Antibody substitutions against a DUF5659 domain-containing protein from Bacillaceae

The target is a DUF5659 domain-containing protein from Bacillaceae, and the sequence used may be one domain of it. The binder is an antibody Fv, a heavy and a light variable domain. All structures and binding outcomes described here were computed; none was measured in a laboratory.

Target sequence: MIKEKYYFCYSTNLSEYLREEKGIEAICNAFHHKTKKRFWLFEKTDELKIALAEYTKNGNNLGLR

Starting design, heavy and light chains: VH: EVKLQESGGGLVQPGGSLKLSCATSGFTFSDHNMYWVRQTPEKRLEWVAYILGSGSQTYYPDTVKGRFTISRDNAKNTLYLQMSRLKSEDTAMYYCARFKKGVGLDYWGQGTTVTVSS VL: DIVLTQSPSSLSASLGDTITITCHASQNVYDYFSWYQQKPGNIPKLLIYKATNLYTGVPSRFSGSGSGTGFTLTISSLQPEDIATYYCQQSLYYPQTFGGGTKLEIK

The predicted pose of the binder on its target:
């Protein structure tokens, strides 16, 4: 349910790309309670899915999620 | 006042190399992604490269990938484009442009001309 | 690559006219769409961003409309300073692409 609607971005580079270049705002950023890793939460819109695909087309890694 | 000034253009033979610079002032350079866009003699506008504000990532179309390298020095407020293995189709006016989040390419430099001819 | 097809490629109109320039994207680009003006001998300048928003300092006689694949730039009450080539641009897909331009002349 949550993973169907939301994308957990653990990559600082991907987050910068999404927010600063594509203008896709994160809902929040936080730390995962078990791993203590920082993440940014995004809504899974069609625009986000396209941005992720374009990011990987340039050879970039989406990170753990 | 936002200022962008390109330099480093010139005449070069096919297969040659050239490095363009874009000096910037009047804004916080590291807050902005930066672009190179060229205008061909036929007046077509073509995206050439862009780099994120941090410098962490660079992006290129297939037409220049592997031959051109965009870079930035945020301490010097300067953007660069290293061009290698130049071809006649690279002949153009080269502009640097500032990207503003949520807007686009809102400030452009005056351009520097690159001519590749045998 | 996303092909942006501008129509017309050139246009001649009279002072005071209202004209429209269209741009068709080969795929849905949502609102990742801009219009630029390049006056003769000058650099490109941003007019419209996110399909419909006027950039700062652009006269209100310019307006943009559309989303997805069909976009229109409208210039009302044509002035002599509107002589320029107008370019559309999409920025959703790599490579970011520009239209071929529309050259506006005033009779």
């Amino acid at each position: 349910m949550i993973k169907e609607k939301y994308y957990f971005c653990y990559s600082t580079n991907l987050s910068e790309y999404l927010r600063e270049e594509k203008g896709i705002e994160a809902i929040c950023n936080a730390f995962h309670h078990k791993t203590k890793k920082r993440f940014w939460l995004f809504e899974k819109t069609d625009e986000l899915k396209i941005a992720l695909a374009e990011y990987t087309k340039n050879g970039n890694n989406l990170g753990l999620r | 006042e936002v200022k962008l000034q390109e330099s480093g253009g010139g005449l070069v033979q096919p297969g040659g190399s050239l490095k363009l610079s874009c000096a910037t002032s009047g804004f916080t350079f590291s807050d902005h992604n930066m672009y190179w866009v060229r205008q061909t003699p036929e007046k077509r506008l073509e995206w050439v490269a862009y780099i994120l504000g941090s410098g962490s990532q660079t992006y290129y179309p297939d037409t220049v990938k592997g031959r051109f390298t965009i870079s930035r020095d945020n301490a010097k407020n300067t953007l660069y484009l290293q061009m290698s293995r130049l071809k006649s189709e690279d002949t153009a006016m080269y502009y640097c442009a500032r990207f503003k989040k949520g807007v686009g390419l809102d400030y452009w430099g005056q351009g520097t001309t690159v001519t590749v001819s045998s | 690559d996303i092909v942006l097809t501008q129509s017309p490629s050139s246009l001649s109109a009279s002072l005071g006219d209202t004209i429209t320039i269209t741009c068709h994207a080969s795929q849905n680009v949502y609102d990742y769409f801009s219009w630029y003006q390049q006056k003769p001998g000058n650099i490109p300048k941003l007019l419209i961003y996110k399909a419909t928003n006027l950039y700062t300092g652009v006269p209100s006689r310019f307006s943009g409309s559309g989303s997805g694949t069909g976009f229109t730039l409208t210039i009302s009450s044509l002035q002599p300073e509107d002589i320029a080539t107008y370019y559309c641009q999409q920025s959703l897909y790599y490579p970011q692409t520009f239209g071929g331009g529309t050259k506006l002349e005033i009779k």

Residues are numbered sequentially along each chain, not by an antibody scheme. The site on the target is mostly helical and has two stretches, one from Asn13 to Glu25 and one from Asp46 to Asn60. It is rich in acids (Glu16, Glu20, Glu21, Glu25, Asp46, Glu47 and Glu54), with a few bases (Arg19, Lys22 and Lys57) and some greasier surface at Tyr17, Ile50 and Tyr55. In the starting model the heavy chain covers most of the first stretch, while the light chain reaches Lys22 and the second. Each trial below was compared with the running best, which at first was the starting design.

1. The first trial combined heavy N33K + heavy F99N + light Y93A, and it scored far below the running best, so the starting design stayed. Heavy Asn33, in CDR-H1, had hydrogen-bonded to target Glu21, and heavy Phe99, in CDR-H3, had packed against the same glutamate. Light Tyr93, in CDR-L3, had lain against target Ile50 and Glu54. With all three replaced, the model gave no dependable placement for any of them. The loss of two aromatic side chains may have contributed, but the trial cannot separate the three substitutions.

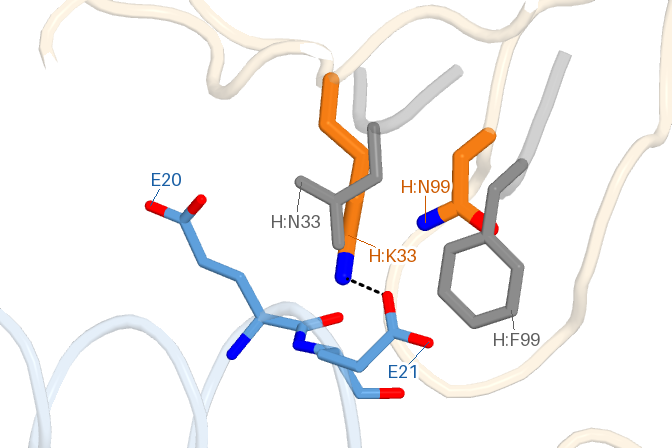
Close-up of heavy N33K and heavy F99N near target Glu20 and Glu21, with the old side chains in gray, the new ones in orange and the target's residues in blue. In every panel, a dashed line is a polar contact in that particular model; a bond that most other predictions lack is treated as absent in the text.

2. Light D31E, in CDR-L1, was tried alone and scored below the running best, which did not change. Asp31 had sat close to target Glu47, one negative charge near another. Glutamate is longer but carries the same charge, so a likely reason is that the repulsion remained. The new side chain had no reliable modelled position, so its contacts cannot be compared.

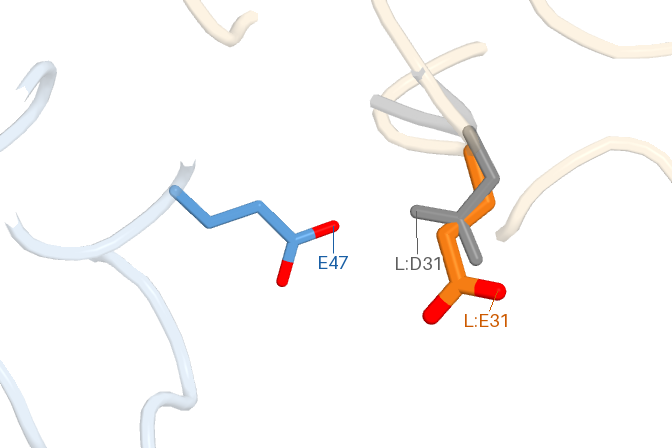
Close-up of light D31E near target Glu47.

3. Light Y94W, in CDR-L3, scored above the running best and was carried forward. Tyr94 had hydrogen-bonded to target Tyr17 and packed on Tyr17 and Glu54, while its backbone bonded to Glu54 and Lys57. Trp94 kept all the hydrogen bonds and the packing on Glu54, but not the packing on Tyr17. Elsewhere, heavy Tyr50 gained a hydrogen bond to target Glu21, and heavy Tyr59 gained packing on Tyr55 and a bond to its backbone. Against that, heavy Tyr35 no longer packed on Glu21, heavy Ser56 lost its bond to Glu16, and heavy Gln57 lost its bond to the backbone of Asn13. With gains and losses this mixed, the contacts do not explain the predicted improvement.

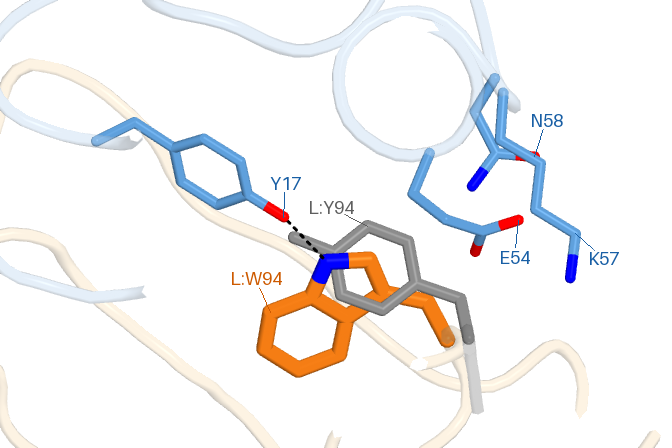
Close-up of light Y94W near target Tyr17, Glu54, Lys57 and Asn58.

4. Light Y30T, in CDR-L1, scored far below the running best and was dropped. Tyr30 had packed on target Glu47 and Ile50. Threonine is much smaller and has no aromatic ring, so it probably could not cover the same surface. The model offered no trustworthy position for it.

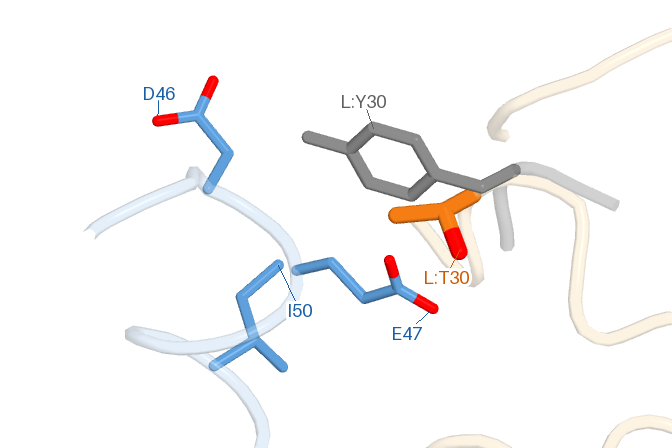
Close-up of light Y30T near target Asp46, Glu47 and Ile50.

5. Light P95A, in CDR-L3, also scored far below the running best, which stayed in place. Pro95 had made only marginal contact with target Lys57, so lost contacts cannot account for so large a predicted drop. Proline is more rigid than alanine, and it may have mattered by holding the loop in shape, since its neighbors meet the target. That is an inference, as the variant's pose was uncertain.

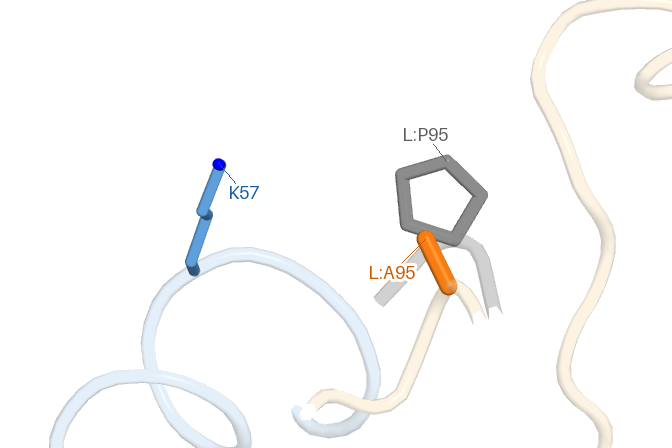
Close-up of light P95A near target Lys57.

6. Heavy L52F + light Y32E + light W94Y scored far below the running best, and none of the three was kept. Heavy Leu52, in CDR-H2, had packed on target Glu16 and Tyr17. Light Tyr32, in CDR-L1, had packed on Lys22 and Glu47, with its side chain bonded to the backbone of Lys22. Light W94Y simply restored the starting residue. One plausible problem is Glu32, which would bring a negative charge toward target Glu47. None of the new side chains was placed with confidence, and the trial does not say which one did the harm.

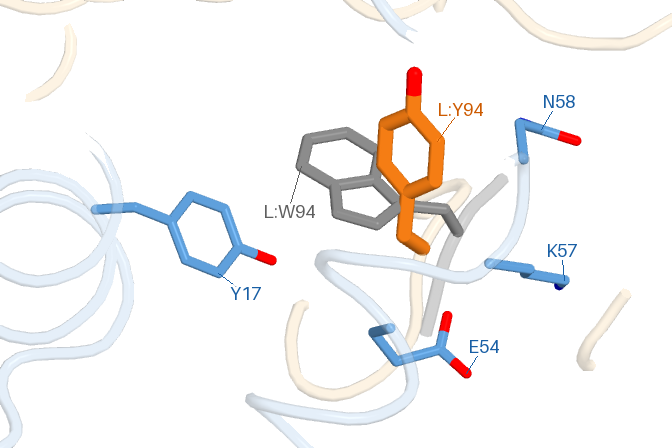
Close-up of light W94Y, laid onto the earlier design's pose, near target Tyr17, Glu54, Lys57 and Asn58.

7. Heavy S56A, in CDR-H2, scored above the running best and became part of it. In the design of that moment, Ser56 hydrogen-bonded to target Asn13 and packed on it. Ala56 kept the packing and lost the bond. The serine's hydroxyl was probably worth little here, though the contacts alone do not show why its removal should be a predicted gain.

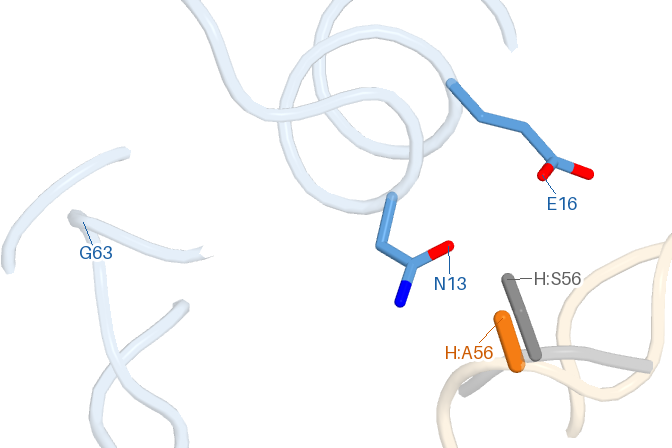
Close-up of heavy S56A near target Asn13, Glu16 and Gly63.

8. Heavy L52F, this time on its own, scored far below the running best, so Leu52 remained. The leucine packed on target Glu16 and Tyr17. Phenylalanine is also nonpolar but bulkier, and the interface as it then stood may not have had room for it. The variant's contacts could not be read with confidence. This single substitution was nevertheless enough for a large predicted loss in that background.

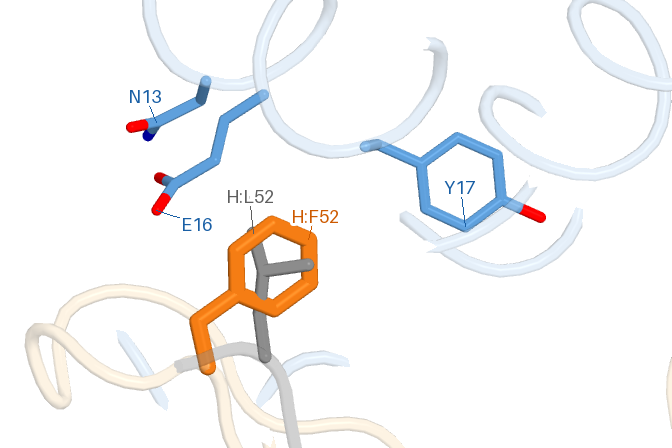
Close-up of heavy L52F near target Asn13, Glu16 and Tyr17.

9. Heavy Y35I + heavy L52H + light L92I scored far below the running best, and all three were set aside. Heavy Tyr35, in CDR-H1, had hydrogen-bonded to target Glu21, and heavy Leu52 had packed on Glu16 and Tyr17. Light Leu92, in CDR-L3, had packed on Ile50, with its backbone bonded to Lys22. An isoleucine side chain cannot hydrogen-bond, so the link from position 35 to Glu21 was probably lost. How much each substitution cost is unknown, and the modelled pose was unreliable.

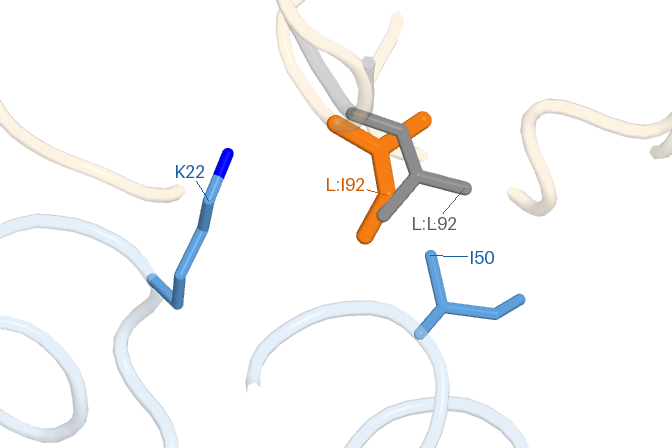
Close-up of light L92I, laid onto the earlier design's pose, near target Lys22 and Ile50.

10. Heavy Y59T, in CDR-H2, scored level with the running best and was not carried forward. Tyr59 had packed on target Tyr17, Tyr55 and Asn58, and its side chain had bonded to the backbone of Tyr55. Thr59 kept only the packing on Asn58. Heavy Tyr35 gained packing on Glu21, while heavy Tyr50 lost its hydrogen bond there. The tyrosine's extra contacts seem to have added little to predicted binding, perhaps because they lie near the edge of the site.

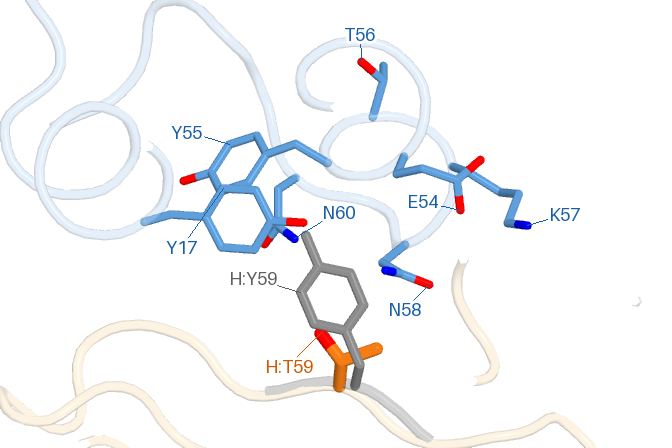
Close-up of heavy Y59T near target Tyr17, Glu54, Tyr55, Thr56, Lys57, Asn58 and Asn60.

11. Heavy K101N, in CDR-H3, scored below the running best, so the lysine stayed. Lys101 packed on target Glu20 and formed salt bridges with Glu20 and Glu25. Asn101 still packed on Glu20 and hydrogen-bonded to it, and its side chain also bonded to the backbone of Arg19. Asparagine is polar but uncharged, so the likely cost was the loss of a positive charge between two acids.

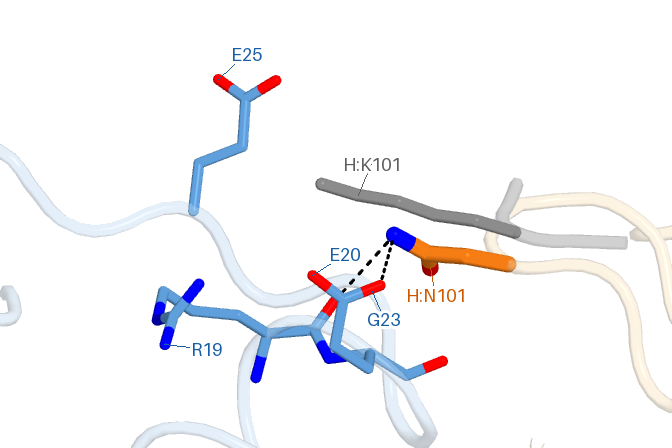
Close-up of heavy K101N near target Arg19, Glu20, Gly23 and Glu25.

12. Heavy L52F + light D31S + light W94E scored above the running best, and all three were carried forward. Heavy Phe52 packed on target Glu16 and Tyr17, as Leu52 had, and also on Glu21. Light Ser31 made no lasting contact but removed the negative charge near Glu47. Light Glu94 kept the hydrogen bonds to Tyr17, Glu54 and Lys57, lost the tryptophan's packing on Glu54, and formed a salt bridge with Lys22. Around them, heavy Tyr35 gained packing on Glu21, and heavy Gln57 regained its contacts with Asn13. Heavy Tyr50 lost its bond to Glu21, and heavy Ser54 lost its bonds to Glu16. The two charge changes are plausible contributors, but the gain belongs to the set. Phe52 had scored far below when tried alone, so its effect appears to depend on its surroundings.

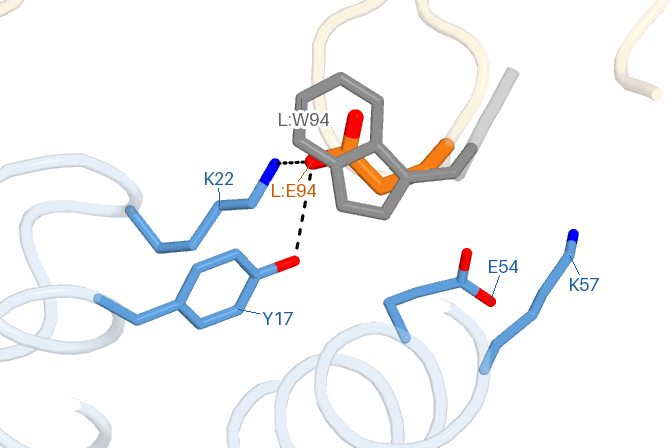
Close-up of light W94E near target Tyr17, Lys22, Glu54 and Lys57.

13. Heavy K101Y scored far below the running best, which was unchanged. Lys101 again packed on target Glu20 and formed salt bridges with Glu20 and Glu25, despite lying close to the like-charged Arg19. Tyrosine is neutral and cannot replace those salt bridges, which probably explains at least part of the predicted loss. Its own position in the model was too uncertain to interpret.

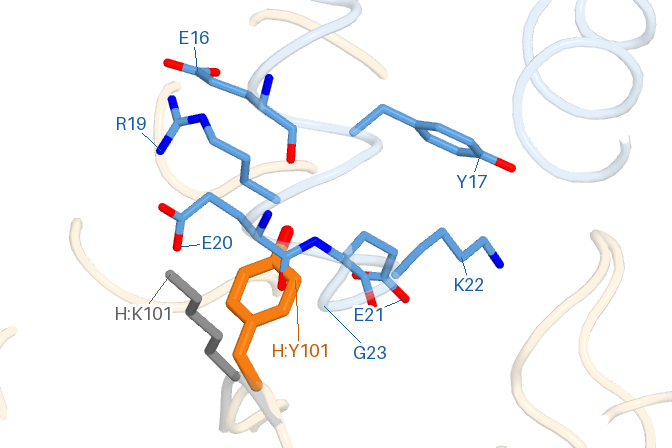
Close-up of heavy K101Y, laid onto the earlier design's pose, near target residues from Glu16 to Gly23.

14. Heavy Y50E + heavy F99V + light Y30W scored far below the running best and was rejected as a set. Heavy Tyr50, in CDR-H2, and heavy Phe99 had both packed on target Glu21, while light Tyr30 had packed on Glu47 and Ile50. Glutamate at position 50 would put a negative charge near Glu21, a likely source of repulsion. The pose was not dependable, and the share of each substitution remains unknown.

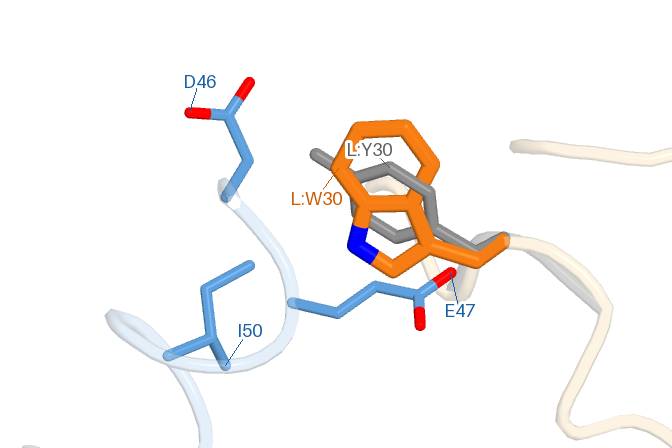
Close-up of light Y30W, laid onto the earlier design's pose, near target Asp46, Glu47 and Ile50.

15. Heavy N33L + heavy F52Y + light Y32L scored far below the running best, so none was adopted. Leu33 packed on target Glu21 but lost asparagine's hydrogen bond to it. Tyr52 bonded to the backbone of Tyr17 and kept its packing on Glu16 and Tyr17, but not on Glu21. Light Leu32 still packed on Lys22 and Glu47, without the tyrosine's hydrogen bonds to either. Heavy Lys101 lost its salt bridge with Glu25, and the backbone of light Leu92 lost its bond to Lys22. New contacts appeared too, including a backbone bond between heavy Gly102 and Glu20. Greasy Leu33 may suit a charged glutamate poorly, but the trial does not isolate it.

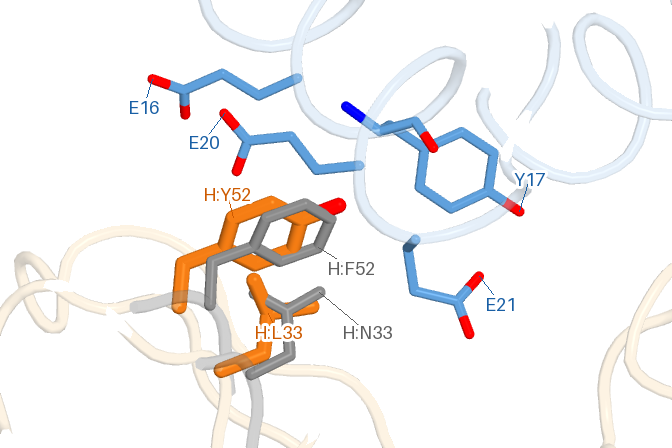
Close-up of heavy F52Y and heavy N33L near target Glu16, Tyr17, Glu20 and Glu21.

16. Light Y32L alone scored level with the running best, which was retained. Leu32 kept the packing on target Lys22 but lost the packing on Glu47 and the hydrogen bonds to Glu47 and to the backbone of Lys22. Light Tyr30 shifted its packing from Ile50 to Asp46, and heavy Lys101 lost its salt bridge with Glu25. Nonpolar contact with Lys22 may be enough at position 32. By itself this substitution cost nothing in the prediction, so the large drop in the previous trial more likely came from heavy N33L, heavy F52Y or the combination.

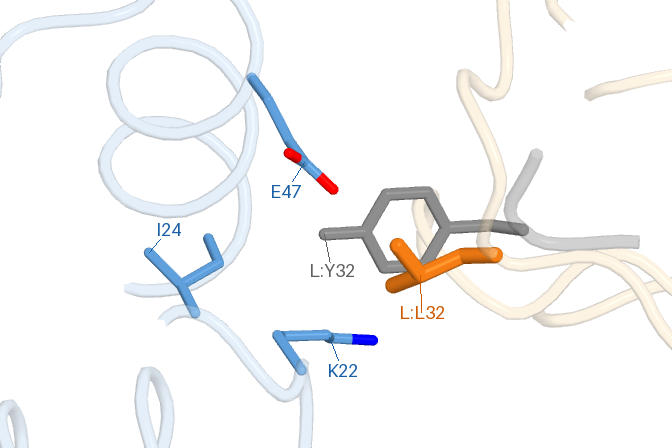
Close-up of light Y32L near target Lys22, Ile24 and Glu47.

The best design overall was the one set in trial 12. It differs from the start by heavy L52F, heavy S56A, light D31S and light Y94E, the last reached by way of tryptophan. It scored far above the start, with a confidently predicted interface.

Final design, heavy and light chains: VH: EVKLQESGGGLVQPGGSLKLSCATSGFTFSDHNMYWVRQTPEKRLEWVAYIFGSGAQTYYPDTVKGRFTISRDNAKNTLYLQMSRLKSEDTAMYYCARFKKGVGLDYWGQGTTVTVSS VL: DIVLTQSPSSLSASLGDTITITCHASQNVYSYFSWYQQKPGNIPKLLIYKATNLYTGVPSRFSGSGSGTGFTLTISSLQPEDIATYYCQQSLYEPQTFGGGTKLEIK

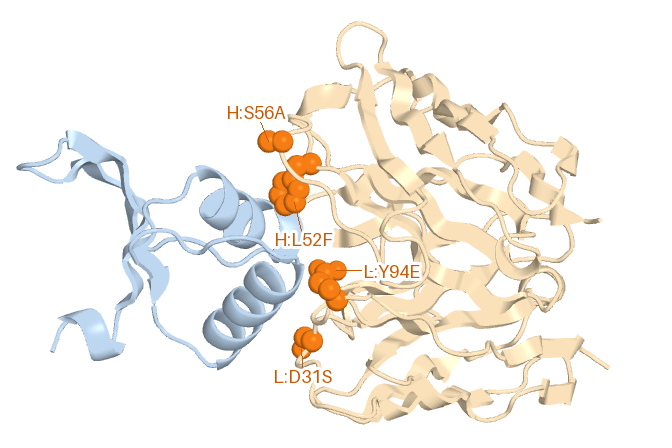
The whole final complex, with the target in pale blue, the binder in pale orange and the side chains that differ from the start as orange spheres.

What this target wants from a binder, as far as the predictions go, is complementary charge and well-placed aromatic surface. The clearest case is heavy position 101, where the predictions favor lysine beside Glu20 and Glu25: asparagine scored below it and tyrosine far below. Light position 30 favors tyrosine over the much smaller threonine against Glu47 and Ile50, while tryptophan was tried only within a failing set. Light position 95 favors proline over alanine, probably for the loop's shape.

Other positions are more forgiving or more conditional. Alanine is favored over serine at heavy 56, threonine matched tyrosine at heavy 59, and leucine matched tyrosine at light 32. At light 94, tryptophan scored above tyrosine, and glutamate, which can pair with Lys22, did well alongside heavy L52F and light D31S. Heavy 52 favors a nonpolar side chain that packs on Glu16 and Tyr17, but phenylalanine succeeded only in that same company.

The predictions advise against adding negative charge near the target's acids. Light D31E scored below, and glutamates at light 32 and heavy 50 appeared only in sets that failed. Heavy Asn33, Tyr35, Tyr50 and Phe99, along with light Leu92 and Tyr93, are best left alone for now, since they were replaced only in combinations that scored far below, and their separate worth is untested.